Biochemist: The target is a Rieske domain-containing protein from Erythrobacteraceae: MALELIAQAEEVPLNDTVVVEHGGEQVLLARTAFGVFAVENRCSHAYQELHGGKVKKVMIFCPLHGAGFDLRNGCPKGKLTDKPIKAWHCEETEEGIAVDLSIRLDPPED

The starting antibody Fv, with each chain numbered sequentially, is: VH: EVQLVESGGGLVQPGGSLRLSCAASGFSISYNAMSWVRQAPGKGLEWVSLIAGEGYTDYADSVKGRFIISRDNSKNTLYLQMNSLRAEDTAVYYCARSRNSMPLYVWGQGTTVTVSS VL: DIQLTQSPSFLSASVGDRVTITCRASQGDVDLMAWYQQKPGKAPKLLIYGTKFLYSGVPSRFSGSGSGTEFKLTISSLQPEDFATYYCQQSDLDPKLTFGQGTRLEIK

Structural biologist: All the structures and effects here are computed predictions, so real binding may differ.

Biochemist: Would heavy-chain Ala52Asn with Gly53Ala hurt the antibody's grip?

Structural biologist: Yes, predicted binding weakens sharply. In the starting CDR-H2, Ala52 rests against target Phe34 and Gly53 shares a backbone hydrogen bond with target Ala33. The variant cannot be placed reliably, perhaps because this turn has little spare room.

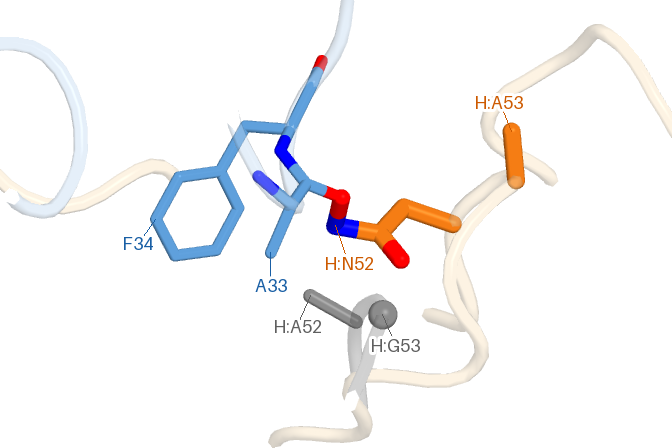
Heavy-chain Ala52Asn and Gly53Ala near target Ala33 and Phe34, with old side chains gray, new ones orange and target residues blue. These views use one predicted model apiece and draw its polar contacts as dashes; the description keeps to bonds found in a majority of the models.

Biochemist: Would heavy-chain Tyr56Ser with Ser101Arg strengthen binding?

Structural biologist: No, it should be much weaker. Tyr56 lies against target Phe34 and Lys57, while Ser101 hydrogen-bonds to the backbone of target Arg72. No convincing complex emerges; losing the ring or bringing two arginines together could be responsible.

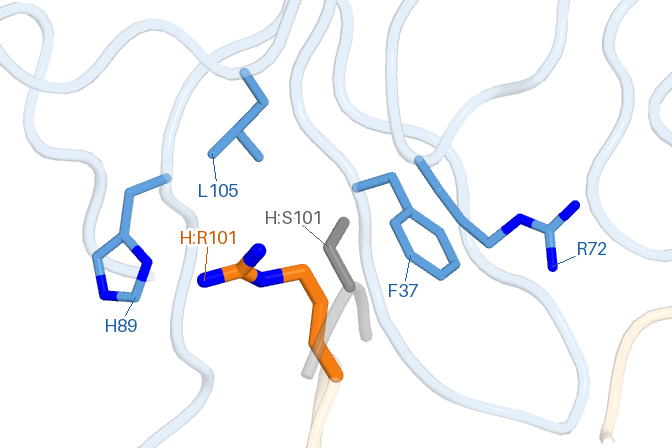
Heavy-chain Ser101Arg among target Phe37, Arg72, His89 and Leu105.

Biochemist: Does heavy-chain Gly53Phe with light-chain Ser91Asp favour binding or disfavour it?

Structural biologist: The prediction strongly disfavours it. Gly53 and Ser91 hydrogen-bond to target Ala33 and Arg72 respectively. With both replaced, the binding position is uncertain, even though aspartate could in principle pair with arginine.

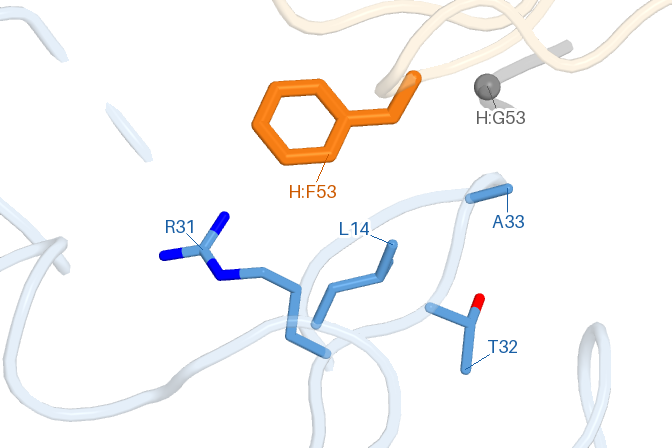
Heavy-chain Gly53Phe near target Leu14, Arg31, Thr32 and Ala33.

Biochemist: Would heavy-chain Tyr31Arg with Asn100Pro hurt the grip?

Structural biologist: No, it is predicted to improve. Tyr31 has no stable contact, whereas arginine forms salt bridges with target Glu92 and Glu94. In CDR-H3, proline trades a hydrogen bond to the target's Val36 backbone for packing against Gly35 and Phe37. Either mutation could supply the gain, and this variant becomes the template for further changes.

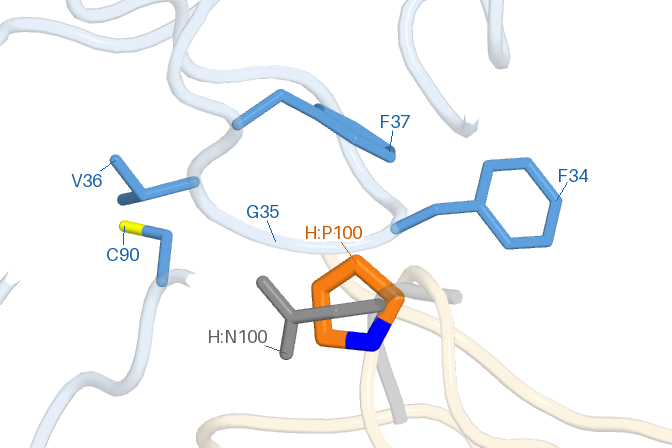
Heavy-chain Asn100Pro beside target Gly35, Val36 and Phe37.

Biochemist: Would light-chain Asp31Leu with Asp94Trp tighten the hold?

Structural biologist: No, the modelled hold loosens. Asp31's backbone hydrogen bond to target Asn73 and Asp94's salt bridge to target Lys57 give way to nonpolar contacts: leucine with target Cys75, tryptophan with target Phe34 and Val58. Heavy-chain Arg99 also loses its salt bridge to target Glu91. The added packing apparently cannot compensate.

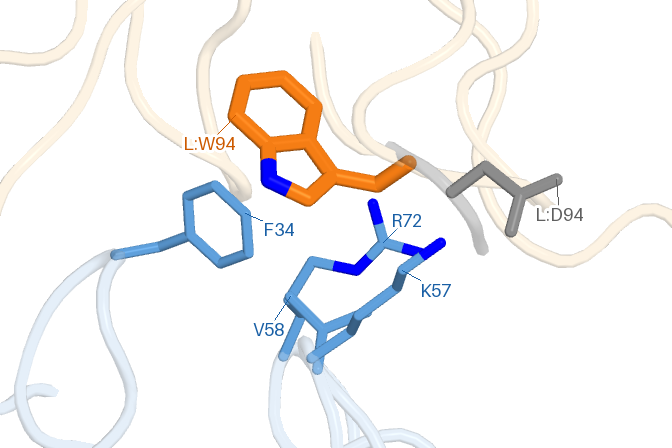
Light-chain Asp94Trp near target Phe34, Lys57 and Val58.

Biochemist: Is heavy-chain Arg31Val with light-chain Asp92Gln favourable or unfavourable?

Structural biologist: Unfavourable, by prediction. Valine only grazes target Glu92 and loses both salt bridges, a likely cost. Gln92 preserves the backbone hydrogen bond to target Arg72, though light-chain Asp31 loses its bond to target Asn73.

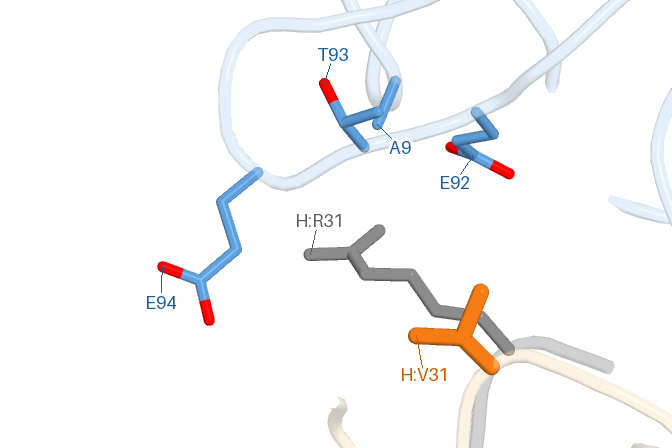
Heavy-chain Arg31Val near target Glu92 and Glu94.

Biochemist: Would heavy-chain Tyr56Glu with light-chain Leu32Arg harm binding?

Structural biologist: Yes, a large loss is expected. In the template, Tyr56 contacts target Phe34 and Lys57, and Leu32 sits against target Arg72 and Asn73. The variant has no dependable placement, suggesting that charge suits at least one of these packing sites poorly.

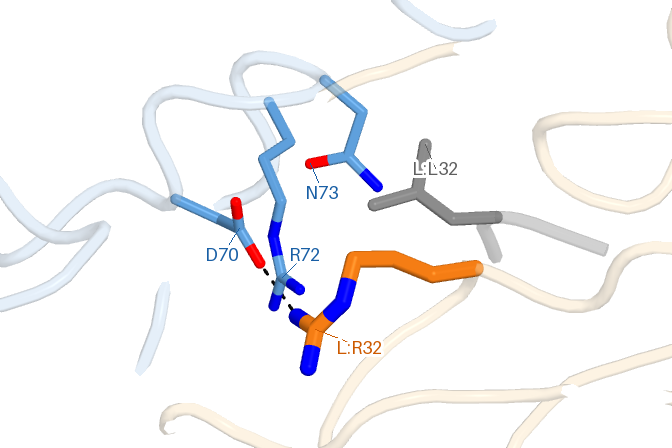
Light-chain Leu32Arg beside target Asp70, Arg72 and Asn73.

Biochemist: Would light-chain Leu32Trp with Leu93Ile strengthen the grip?

Structural biologist: No, it should weaken. Tryptophan keeps leucine's partners and adds target Leu105, while isoleucine still meets target Met59 and Lys77. However, heavy-chain Ser101 loses its hydrogen bond to target Arg72, and light-chain Pro95 leaves target Val58. The new shapes may displace their neighbours.

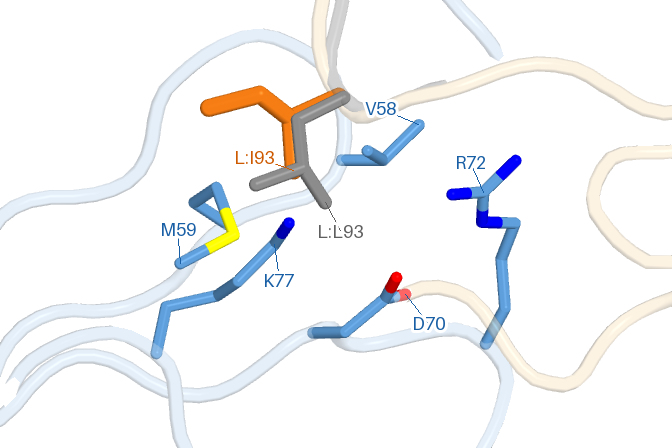
Light-chain Leu93Ile near target Met59, Asp70 and Lys77.

Biochemist: Does heavy-chain Ala52Ile with light-chain Asp92Ile help or hinder?

Structural biologist: It greatly hinders predicted binding. The template's Ala52 fits against target Ala33 and Phe34, and Asp92 bonds through its backbone to target Arg72. No trustworthy arrangement results, consistent with crowding at position 52, although neither mutation is isolated.

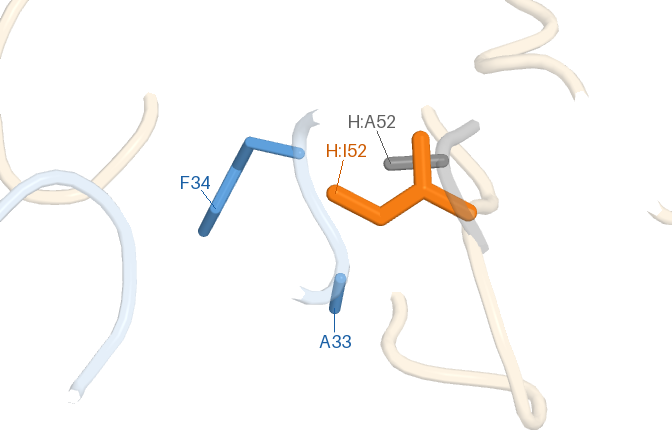
Heavy-chain Ala52Ile beside target Ala33 and Phe34.

Biochemist: Would light-chain Leu32Asn with Leu93Pro hurt binding?

Structural biologist: Yes, computed binding declines. Asn32 only brushes target Asp70, Arg72 and Asn73, and Pro93 gives up target Met59 and Lys77. Light-chain Asp92 also loses its bond to target Arg72. Light-chain Asp31 gains a salt bridge to target Lys77, seemingly too little to replace the leucines' packing.

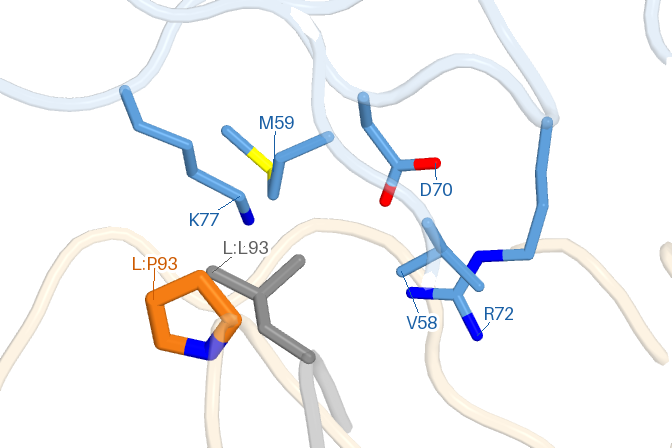
Light-chain Leu93Pro near target Met59, Asp70 and Lys77.

Biochemist: Would heavy-chain Leu50Trp with Pro100Phe improve the hold?

Structural biologist: No, it is expected to be far weaker. Leu50 touches target Phe34, and Pro100 fits against target Gly35 and Phe37. The variant finds no clear binding position, possibly because the larger rings overfill this patch.

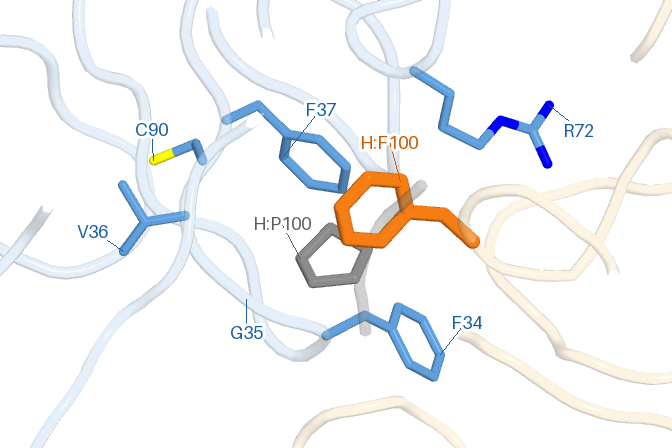
Heavy-chain Pro100Phe near target Phe34, Gly35 and Phe37.

Biochemist: Does heavy-chain Arg31Phe with light-chain Leu32Lys favour binding or disfavour it?

Structural biologist: It heavily disfavours modelled binding, and the geometry is unresolved. Phenylalanine cannot reproduce arginine's salt bridges to target Glu92 and Glu94, and lysine would put positive charge where leucine meets target Arg72. Both are plausible penalties.

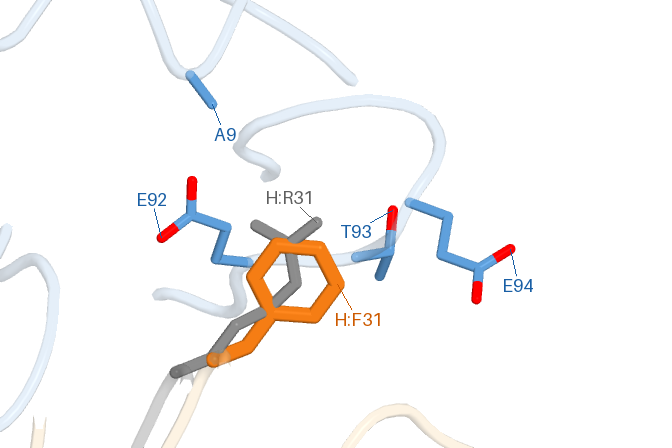
Heavy-chain Arg31Phe near target Glu92 and Glu94.

Biochemist: Would heavy-chain Ala52Val with light-chain Leu32Trp loosen the grip?

Structural biologist: Yes, drastically in the prediction. Both add bulk, where Ala52 meets target Ala33 and Phe34 and where Leu32 meets target Arg72 and Asn73. No reliable complex forms. Since Trp32 still allows one alongside light-chain Ile93, suspicion falls on valine or the combination.

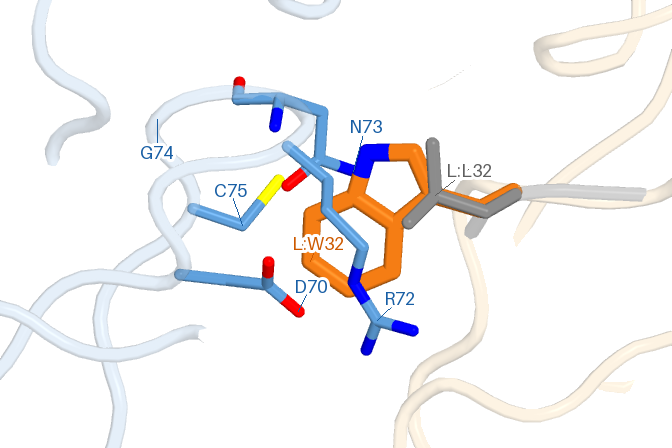
Light-chain Leu32Trp, overlaid on the template's pose, near target Asp70, Arg72 and Asn73.

Biochemist: Would heavy-chain Met102Leu with light-chain Asp92Leu strengthen binding?

Structural biologist: No, predicted binding falls steeply. Position 102 still skims target His89, and Leu92 keeps the backbone bond to target Arg72. Light-chain Asp31 and Pro95 lose their respective contacts with target Asn73 and Val58, but that hardly explains so large a drop.

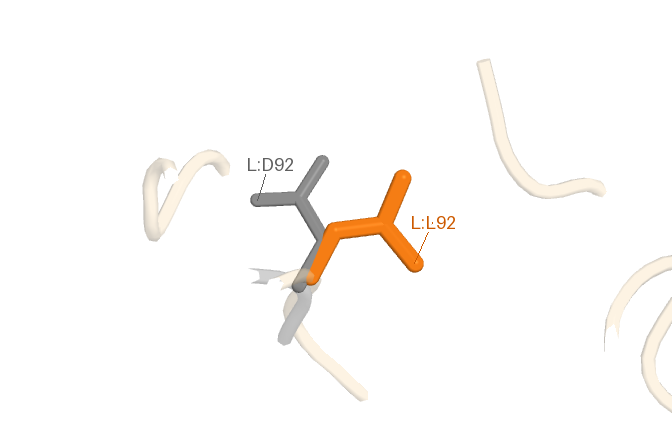
Light-chain Asp92Leu, with no target residue close enough to draw.

Biochemist: Does heavy-chain Ala33Val with light-chain Lys52Arg help or hinder?

Structural biologist: It should help greatly. Alanine scarcely reaches target Phe34, whereas valine settles against it, apparently filling a gap. In CDR-L2, lysine only grazes target Pro108; arginine packs there and hydrogen-bonds to the backbone of target Arg104 and Asp106. Their contributions cannot be separated, and both mutations join the template.

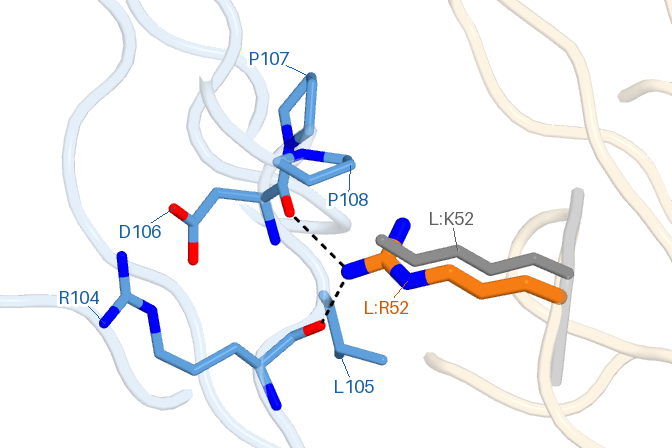
Light-chain Lys52Arg beside target Arg104, Asp106 and Pro108.

Biochemist: Would heavy-chain Ser101Leu with light-chain Ser91Ala hurt the grip?

Structural biologist: Yes, weaker binding is expected. Leucine turns a glancing contact with target Leu105 into packing, but position 91 loses its backbone hydrogen bond to target Arg72. Heavy-chain Arg99 also parts from target Glu91, and heavy-chain Pro100 from target Gly35.

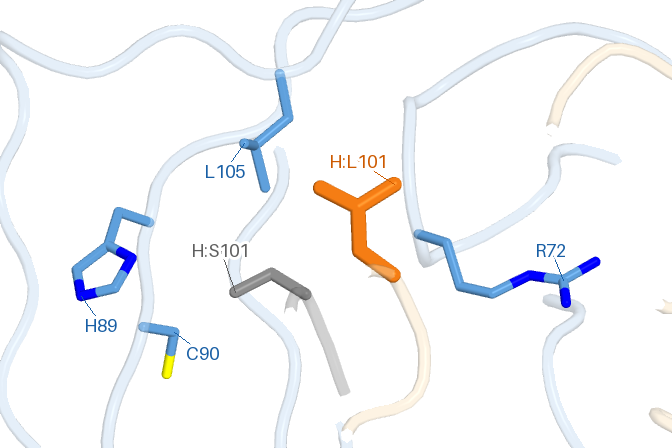
Heavy-chain Ser101Leu near target Arg72, His89 and Leu105.

Biochemist: Would heavy-chain Ser101Leu with light-chain Asp31Asn strengthen it?

Structural biologist: No, predicted binding stays roughly level, and the template is kept. Leucine packs against target Arg72 and Leu105, while Asn31 swaps the bond to target Asn73 for contact with target Cys75. The same heavy-chain Arg99 and Pro100 contacts disappear, which points to Ser91Ala as the previous variant's liability, unless Asn31 compensates here.

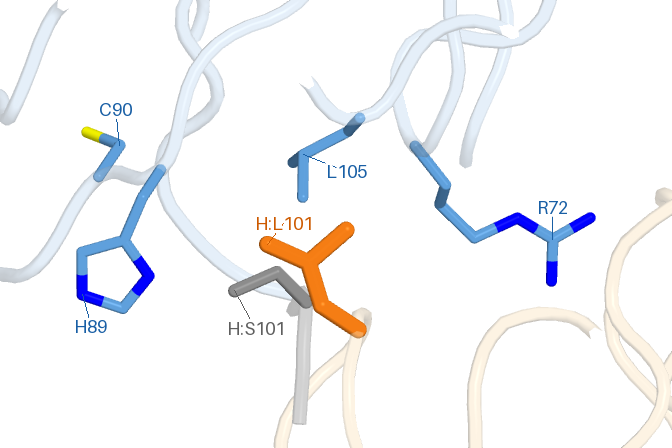
Heavy-chain Ser101Leu among target Arg72, His89, Cys90 and Leu105.

Biochemist: Which design comes out best overall?

Structural biologist: The one carrying heavy-chain Tyr31Arg, Ala33Val and Asn100Pro with light-chain Lys52Arg. Its interface is confidently modelled, and it is predicted to bind far better than the start: VH: EVQLVESGGGLVQPGGSLRLSCAASGFSISRNVMSWVRQAPGKGLEWVSLIAGEGYTDYADSVKGRFIISRDNSKNTLYLQMNSLRAEDTAVYYCARSRPSMPLYVWGQGTTVTVSS VL: DIQLTQSPSFLSASVGDRVTITCRASQGDVDLMAWYQQKPGKAPKLLIYGTRFLYSGVPSRFSGSGSGTEFKLTISSLQPEDFATYYCQQSDLDPKLTFGQGTRLEIK

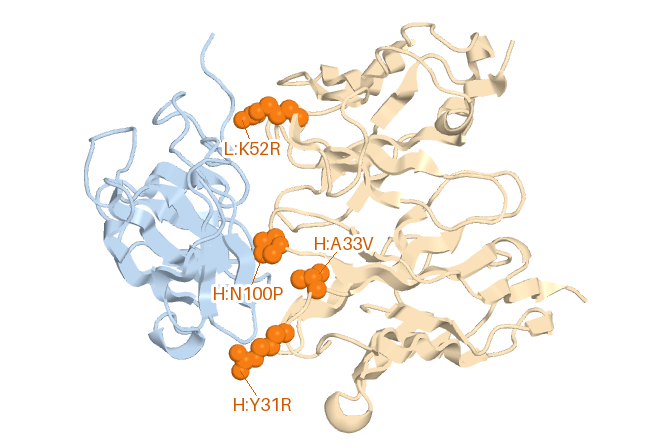
The final complex, with the target pale blue, the antibody pale orange and side chains that differ from the start as orange spheres.

Biochemist: What does this target want from a binder?

Structural biologist: The predictions favour snug packing around target Phe34, from heavy-chain Val33, Ala52 and Tyr56 and light-chain Pro95. Nearby, they favour glycine at heavy-chain 53 and compact proline at heavy-chain 100. Around target Arg72 and Met59, they prefer light-chain leucines at 32 and 93, with backbone hydrogen bonds from Ser91 and Asp92. The target's tail, from Ile103 to Pro108, suits the aromatic light-chain Phe53 and hydrogen-bonding Arg52.

Complementary charges complete the site: light-chain Asp29 and Asp94 pair with target Lys77 and Lys57, and heavy-chain Arg99 with target Glu91. Heavy-chain Arg31 also appears useful, although its salt bridges are not among the final model's main contacts.

Because the mutations come in pairs, individual preferences remain inferences. Still, the predictions argue against enlarging heavy-chain 52 or 53, putting big rings at heavy-chain 50 and 100 together, placing positive charge at light-chain 32, or trading salt bridges for hydrophobic bulk.